# Reading a Binder Swap by Swap

A tryptophan gives this site its character: a broad, flat, greasy side chain that a binder can press against. Around it lie a strand edge with exposed backbone, a helix lined with phenylalanines, and a few flexible loops. The protein is an NADP-dependent oxidoreductase domain-containing protein from the roundworm *Panagrolaimus*, and the binder is a small designed protein of 81 residues.

Everything below, shapes and outcomes alike, comes from computation; nobody has yet tested it at the bench.

Target sequence: MSLYTVVTDTVVDIVYIAYDKTLEVWRVFEEFHSAGKVKQLGISNFYDPSAVARLYADATVKPSVIQNRFYSDSEYDTTIRKFCNENNIIYQSFWTLTANPIIINSNAVKKMAETRGVTTAQIFFRFMMDIGVVPLTGTANETHMKQDLAVLDMPSLSSDEIQMINDMLSDSI

Starting binder: SDDDVVEEFEVNVPVPPADGNPDSVDMVPLEFVVTKSGEIRLVGARRISPDGSSVELSLAEARAILDERLKDGRYLFLNAR

Co-folded model of the target and the binder:
């Protein structure tokens, strides 16, 4: 059983029942925060913008992070990312590279990488940061740790380059 | 006993990937139940790779991941699945 089940005309009742249970759990998280056991609260795998906005409105301790896959099935969370930007919520992506192999292996991204002497992964991570997304990585390899630090030091991609990658995201939807 | 489960939830924890790929993470939804008395009980976990494959974790492994997450005072993420 998942926290969300979506069917036609019964969706509202099921989402409402599931939402009430989601909020009950969120109240437990708020108690952890009040007790000093955690500093911040977040949500993961929340792809319904209405549910995100409702939880944000109802929460006493607001979610400060939203952590989702960055992929075409969710239309790259364009609506949720706008909500995050408007409300100072950190948007984190996971499995960012594995969800986007066609874009990362595109001739455009390869050329951006070659021009800068970086990897195509570094270009895509820089793009993610330029559009306000914090990609999660599991850095255990020293060489890849150095690459992650290099992404932070990379200058932003140009607006034309960002638009080219955004166009590829739109085409993959 | 009389402690019936009234709620279930997951806390999604990113961990270093088992295959060592530093450009990704594995995701571990820690599974909890809430009893009628209000007790919160860790009951399981899976380790999920980016390809969707998963491995069930022992309670000891799940506890270790939870303890490490809480030690840093970082985020708790409600997993909506």
């Amino acid at each position: 059983m998942s926290l969300y089940t979506v069917v036609t005309d019964t969706v509202v009742d099921i989402v409402y029942i599931a939402y009430d249970k989601t909020l009950e759990v969120w109240r437990v998280f708020e108690e952890f925060h009040s007790a000093g056991k955690v500093k911040q609260l977040g949500i993961s795998n929340f792809y319904d913008p209405s549910a995100v906005a409702r939880l944000y409105a109802d929460a006493t301790v607001k979610p400060s992070v939203i952590q989702n896959r960055f992929y075409s099935d969710s239309e790259y969370d364009t609506t949720i990312r706008k909500f995050c930007n408007e409300n100072n919520i950190i948007y984190q992506s996971f499995w960012t590279l594995t969800a986007n192999p066609i874009i990362i292996n595109s001739n455009a991204v390869k050329k951006m990488a070659e021009t800068r002497g970086v990897t195509t992964a570094q270009i895509f991570f820089r793009f993610m940061m330029d559009i306000g997304v914090v990609p999660l990585t599991g850095t255990a390899n020293e060489t890849h740790m150095k690459q992650d630090l290099a992404v932070l030091d990379m200058p932003s991609l140009s607006s034309d380059e960002i638009q080219m990658i955004n166009d590829m995201l739109s085409d993959s939807i | 006993s009389d402690d019936d489960v009234v709620e279930e939830f997951e806390v999604n924890v990113p961990v270093p990937p088992a295959d060592g790929n530093p450009d990704s993470v594995d995701m571990v939804p820690l599974e909890f139940v809430v009893t009628k008395s209000g007790e919160i009980r860790l009951v399981g976990a899976r380790r999920i790779s980016p390809d969707g494959s998963s491995v069930e974790l022992s309670l000891a492994e799940a506890r270790a991941i939870l303890d490490e997450r809480l030690k840093d005072g970082r985020y708790l993420f409600l997993n909506a699945r």

The tryptophan is the target's Trp95. In the starting model, the binder's Met27, Ile48 and Pro50 rest against it. The binder's last strand, residues 75 to 79, runs along the target's strand at Gln40 to Ser44, while Leu76 and Leu78 reach the target's helix around Phe29. Binder loop residues 22 to 25 follow the target's loops near Leu97 and Gly138.

Each step swaps residues in the current lead, which changes only when a variant is predicted to do better. Try to answer each question before reading on.

## 1. S24D + Y75T

Rank S24D + Y75T against the starting design: which is predicted to bind the target more strongly? Ser24, in a binder loop, shares a backbone-to-backbone hydrogen bond with the target's Gly138. Tyr75, on the last strand, hydrogen-bonds to the target's Gln40 and lies against Gln40 and Val65.

The variant appears stronger, by a plain margin, and becomes the current lead. Asp24's side chain now hydrogen-bonds to Thr98 and to the backbone of Thr96, Leu97 and Thr98. Thr75 keeps the bond to Gln40 and trades Val65 for Leu41. Aspartate's charged, polar side chain probably suits the exposed backbone of that loop, though the swaps came together and can't be credited separately.

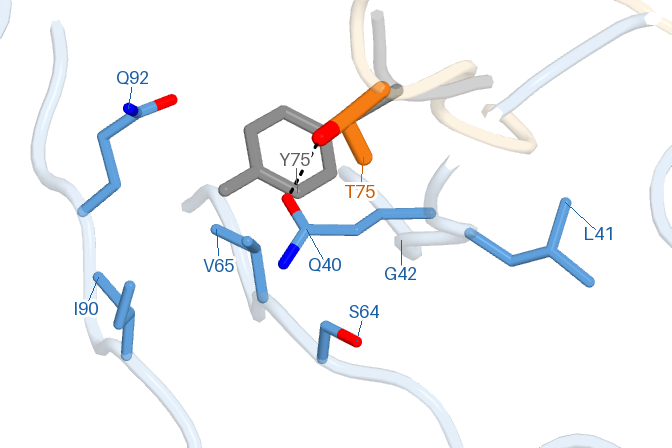
Y75T in close-up, with the old side chain gray, the new one orange and the target's residues blue, including Gln40, Leu41 and Val65. Dashes in these pictures mark polar contacts in a single prediction; the description keeps to bonds found in a majority of the models.

## 2. V25S + G73S

What's the predicted effect of V25S + G73S on binding to the target? The binder's Val25 uses its backbone to hydrogen-bond to the target's Trp95, and its side chain sits against Thr137. Gly73, in the loop before the last strand, only brushes the target's Lys39.

Negative, and by a lot; the lead stays. Ser25 keeps the backbone bond to Trp95 and still sits near Leu136 and Thr137, while Ser73 has no lasting contact. The whole binder shifts, however, and Val11 loses Phe29, Pro14 loses Leu136 and Asp23 loses Leu97. Serine is smaller and more polar than valine, so poorer greasy packing may contribute, but the pair can't be untangled.

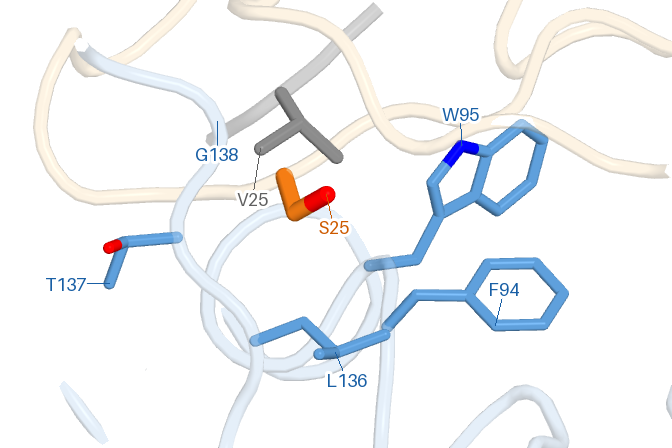
V25S in close-up, with the target's Trp95, Leu136, Thr137 and Gly138 among the residues drawn.

## 3. E7L + R74D

E7L + R74D: keep or toss, going by predicted binding? Glu7, on the binder's first strand, leans on the target's Val25 but sits close to Glu24, which carries the same negative charge. Arg74, in the loop before the last strand, has only glancing contact with Val38, Lys39 and Gln40.

Keep; predicted binding plainly improves, and this variant is the new current lead. Leu7 rests against Glu24 and Val25, and Asp74 forms backbone-to-backbone hydrogen bonds with Lys39 and Gln40. Asp24 regains its backbone bond to Gly138 but gives up its side chain's bond to the backbone of Thr98. Removing the clash of like charges beside Glu24 is a likely help, though R74D may share the credit.

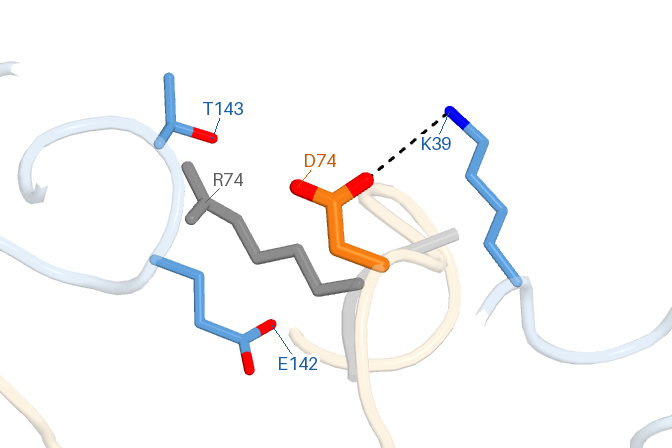
R74D in close-up, with the target's Lys39, Glu142 and Thr143 drawn.

## 4. P17A + E31R

How would you describe the predicted impact of P17A + E31R on binding? Pro17, in a binder loop, rests on the target's Gly138. Glu31 has no lasting contact with the target.

Negligible, most likely, so the lead stays. Ala17 loses the contact with Gly138, and Arg31 finds nothing to hold. The proline's contact may simply be worth little, unless E31R hides a small loss.

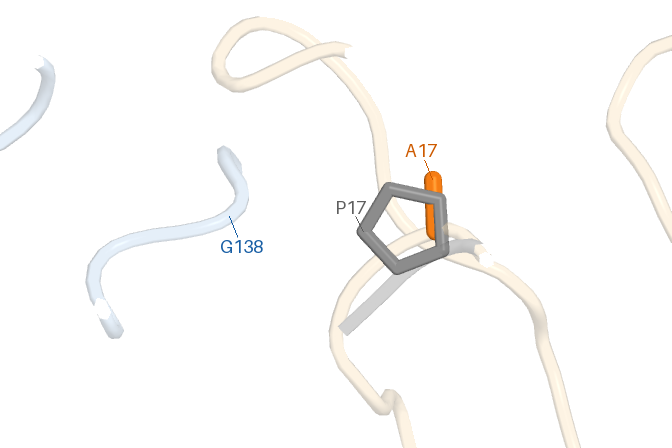
P17A in close-up, with the target's Gly138 drawn.

## 5. P16R + R69F

Should I prioritize P16R + R69F when choosing which binders to make? Pro16 is in a binder loop and Arg69 is on the binder's helix; neither has a lasting contact with the target.

No, deprioritize it; binding is predicted to fall sharply, and the lead stays. Arg16 merely grazes the target's Thr139, Phe69 touches nothing, and Val25 even gains a contact with Gly138. The contacts don't explain the drop.

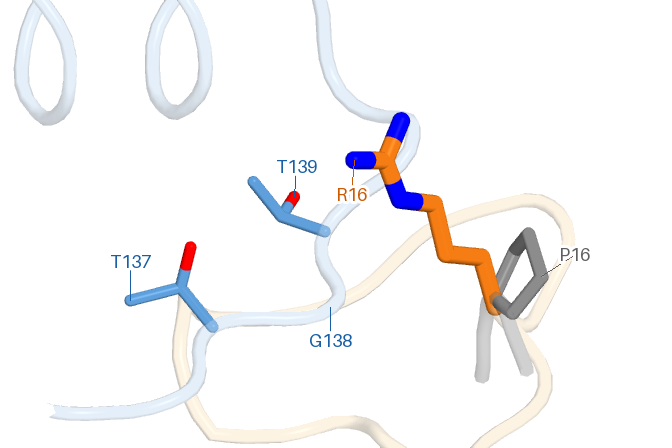
P16R in close-up, with the target's Thr137, Gly138 and Thr139 drawn.

## 6. D23E + R81V

Rank D23E + R81V against the current lead: which is predicted to bind more strongly? Asp23, in the binder's loop, lies against the target's Leu97. Arg81, the binder's last residue, lies against Asn45.

Neither; they look equivalent, and the lead stays. Glu23 keeps Leu97 and also reaches His144. Val81 leaves Asn45 and just grazes Leu3, and Asp74 loses its backbone bond to Lys39. Glutamate keeps aspartate's charge and adds length, so this may be a mild change whose gains and losses offset.

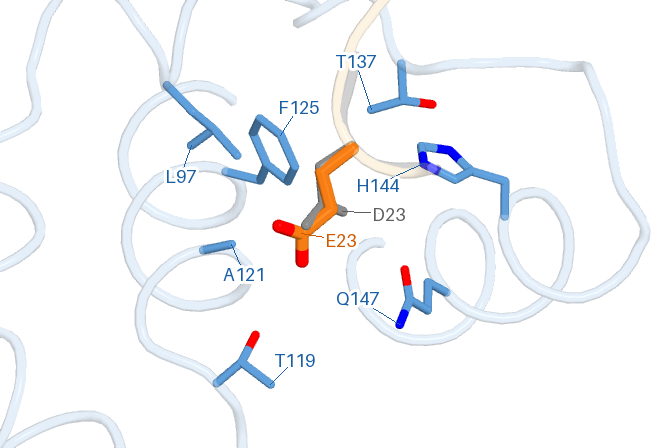
D23E in close-up, with the target's Leu97, Phe125 and His144 among the residues drawn.

## 7. E8V + P22S

What's the predicted effect of E8V + P22S on binding? Glu8, on the binder's first strand, has only slight contact with the target's Met1 and Val25. Pro22 shares a backbone-to-backbone hydrogen bond with Gly138.

Neutral, and the lead stays. Val8 still only grazes Val25. Ser22's backbone now bonds to the target's Thr139, Asp23 takes over the backbone bond to Gly138 as Asp24 lets go, and Gly20's backbone bonds to Asn141. The loop seems to exchange one set of hydrogen bonds for another of similar worth.

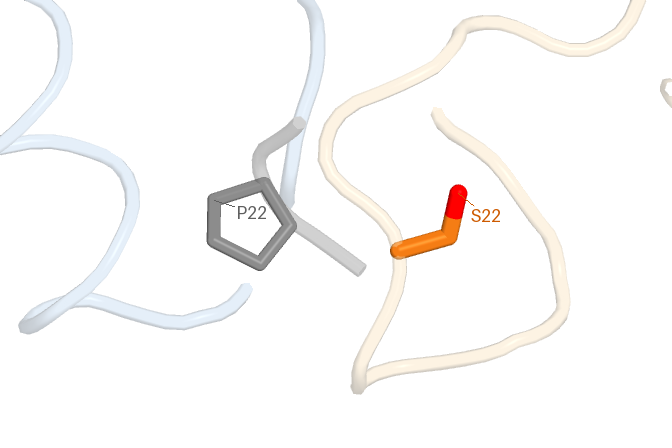
P22S in close-up, with the old binder laid onto the new pose and no target residue close enough to be drawn.

## 8. N12S + L76E

N12S + L76E: keep or toss, going by predicted binding? Asn12, on the binder's first strand, hydrogen-bonds to the target's Ser44. Leu76, on the last strand, nestles among Phe29, Phe32 and Val38, while its backbone bonds to Gln40 and Gly42.

Toss; predicted binding plainly worsens. Ser12 still finds hydrogen bonds, to the target's Asp13, Ser44 and Asn45, but Glu76 has no lasting contact and the binder shifts. Val11 loses Phe29 and Pro14 loses Leu136. A charged glutamate is probably a poor guest among greasy side chains.

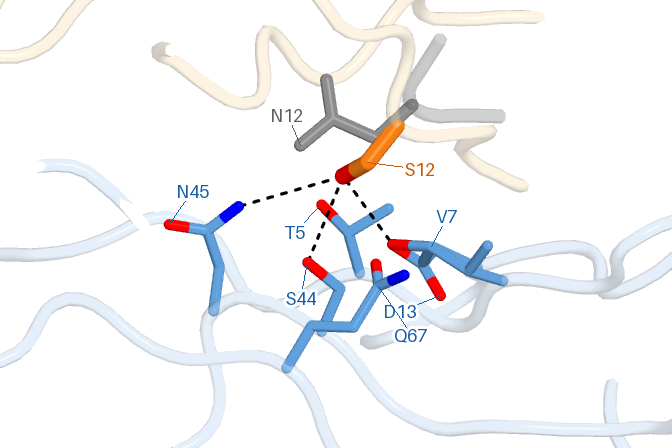
N12S in close-up, with the target's Asp13, Ser44 and Asn45 among the residues drawn.

## 9. F9I + L76K

How would you describe the predicted impact of F9I + L76K on binding? The binder's Phe9 lies against the target's Val25 and Phe29. Leu76, back in place in the current lead, fills the same greasy patch as before.

Negative, most likely, and strongly so. Ile9 keeps Phe29 but loses Val25, while Lys76 ends up grazing Val6 and Thr8 in a different pose altogether. Lysine's positive charge likely fits that patch badly, although F9I may add to the loss.

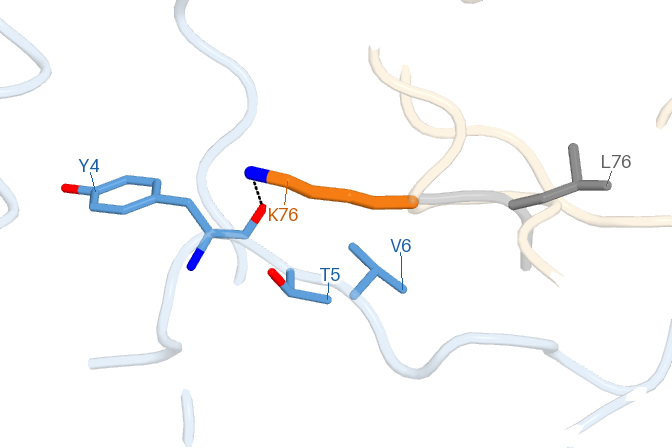
L76K in close-up, with the old binder laid onto the new pose and the target's Tyr4, Thr5 and Val6 drawn.

## 10. I48L + T75H

Should I prioritize I48L + T75H when choosing which binders to make? Ile48, on a middle strand of the binder, rests on the target's Trp95. Thr75 hydrogen-bonds to Gln40 and lies against Gln40 and Leu41.

No, deprioritize it; binding is predicted to fall, and the lead stays. Leu48 keeps Trp95, but His75 has no lasting contact. Nearby, Asp74 loses its bond to Lys39 and Phe77 loses Ile43. Tyrosine and threonine both carry a hydroxyl and both bond to Gln40; histidine has none, which may matter here.

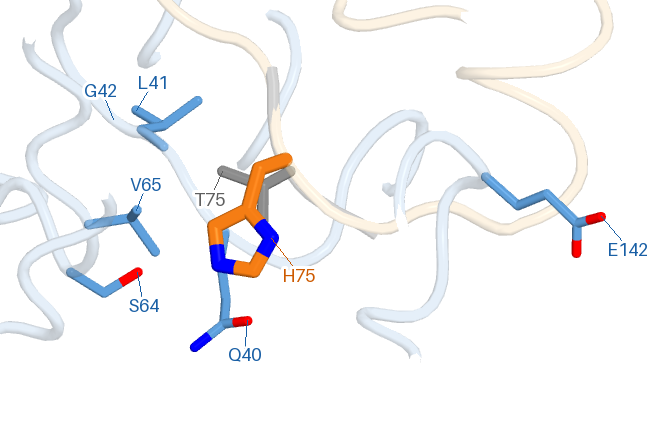
T75H in close-up, with the target's Gln40, Leu41 and Val65 among the residues drawn.

## 11. P50K + R69A

Rank P50K + R69A against the current lead: which is predicted to bind more strongly? Pro50, in a binder loop, rests on the target's Trp95 and Thr98. Arg69, on the binder's helix, touches nothing on the target.

The current lead is predicted to bind more strongly, by a plain margin. Lys50 keeps Trp95 but loses Thr98, and Val25 loses Leu136. Lysine is charged and flexible, so it may settle less well there than proline, but R69A can't be ruled out as a cause.

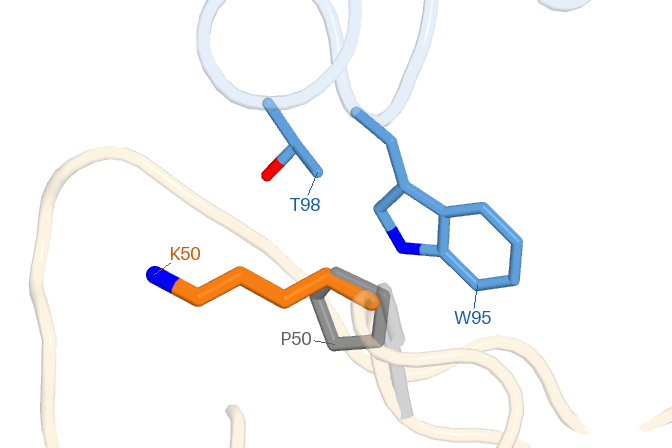
P50K in close-up, with the target's Trp95 and Thr98 drawn.

## 12. M27R + T75V

What's the predicted effect of M27R + T75V on binding? Met27, on the binder's second strand, lies against the target's Phe94 and Trp95. Thr75 holds its hydrogen bond to Gln40.

Negative, by a wide margin. The model can't settle on how this variant docks, so there are no new contacts to trust. One likely factor is arginine's charge, which replaces a greasy side chain against Phe94 and Trp95.

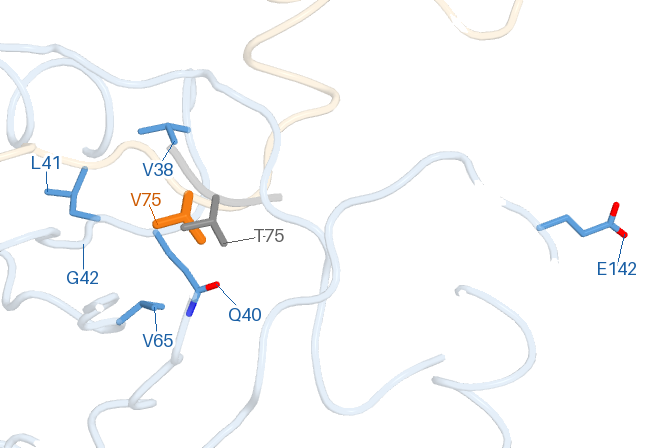
T75V in close-up, with the target's Gln40, Leu41 and Val65 among the residues drawn.

## 13. D24K + A80Y

D24K + A80Y: keep or toss, going by predicted binding? Asp24's side chain hydrogen-bonds to the target's Thr98, and its backbone bonds to Gly138. Ala80, near the binder's end, sits against Ile43 and Phe46, with its backbone bonded to Ser44.

Toss; predicted binding worsens greatly. Again the modelled placement is too uncertain to read. Lysine reverses the charge at 24 and tyrosine adds much bulk at 80; either could be to blame.

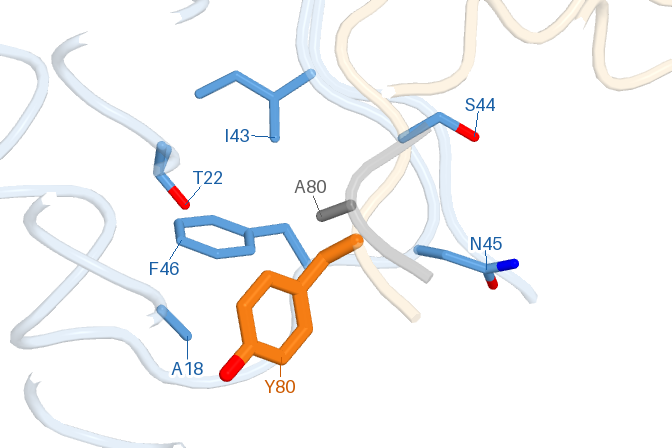
A80Y in close-up, with the target's Ile43, Ser44 and Phe46 among the residues drawn.

## 14. P14E + D74S

How would you describe the predicted impact of P14E + D74S on binding? Pro14, on the binder's first strand, rests on the target's Leu136. Asp74's backbone bonds to Lys39 and Gln40.

Negative, most likely, and heavily so. No dependable docking emerges, so the new contacts are unknown. Glutamate would bring a charge to greasy Leu136, a plausible part of the problem, but D74S isn't cleared.

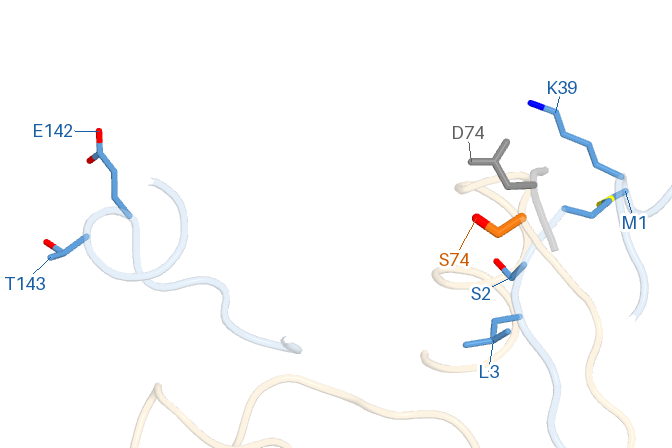
D74S in close-up, with the target's Lys39, Glu142 and Thr143 among the residues drawn.

## 15. V25I + S49T

Should I prioritize V25I + S49T when choosing which binders to make? Val25 bonds to Trp95 through its backbone and rests on Leu136 and Thr137. Ser49, on a middle strand of the binder, just grazes Trp95.

No, deprioritize it; binding is predicted to fall. Ile25 keeps Trp95 and Thr137 but loses Leu136, and Thr49 still only grazes Trp95. Asp24 loses its backbone bond to Gly138, and Asp74 loses Lys39. Isoleucine's extra bulk may fit this spot less well.

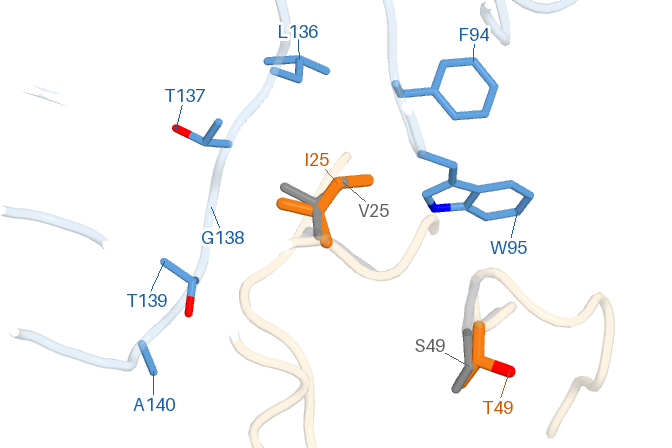
V25I and S49T in close-up, with the target's Trp95, Leu136 and Thr137 among the residues drawn.

## The design that leads

The best design is the one from step 3, carrying S24D, Y75T, E7L and R74D. It is predicted to bind far better than the starting design.

Final binder: SDDDVVLEFEVNVPVPPADGNPDDVDMVPLEFVVTKSGEIRLVGARRISPDGSSVELSLAEARAILDERLKDGDTLFLNAR

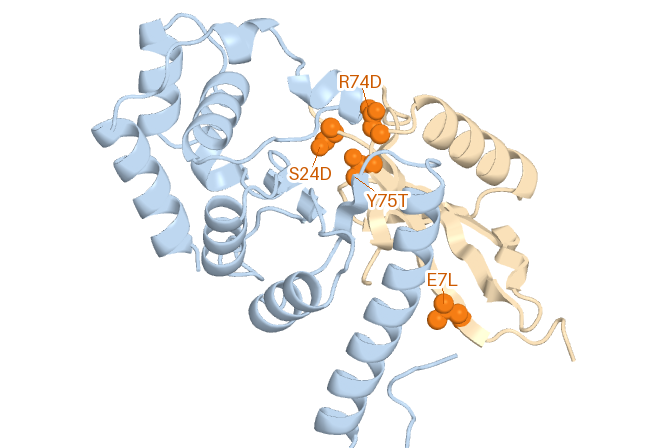
The whole final complex, with the target pale blue, the binder pale orange and the side chains that differ from the start shown as orange spheres.

## What this target wants from a binder

The predictions favor greasy side chains where the target is greasy: Leu76 against Phe29, Phe32 and Val38, and Met27, Ile48 and Pro50 around Trp95. Position 76 gives the clearest warning, since both charged replacements came with losses, though each had a partner swap. Charge at 14, 27 or 50 also came with losses. At position 25, valine is favored over both the smaller, polar serine and the bulkier isoleucine, again with partners in play.

Near Glu24, a neutral residue such as Leu7 looks better than another negative charge. At 24, aspartate is favored, and lysine looks risky. At 75, threonine is favored, and the choices without a hydroxyl did worse in company. Aspartate at 74 belongs to the best design, but its own share is unproven.

The strand pairing along Gln40 to Ser44 deserves protection, and a small residue at 80 is the safer choice. Positions 17, 22 and 23 seem more forgiving. Lack of contact is no guarantee of freedom, though: the swaps at 16 and 69 came with losses that the interface doesn't explain.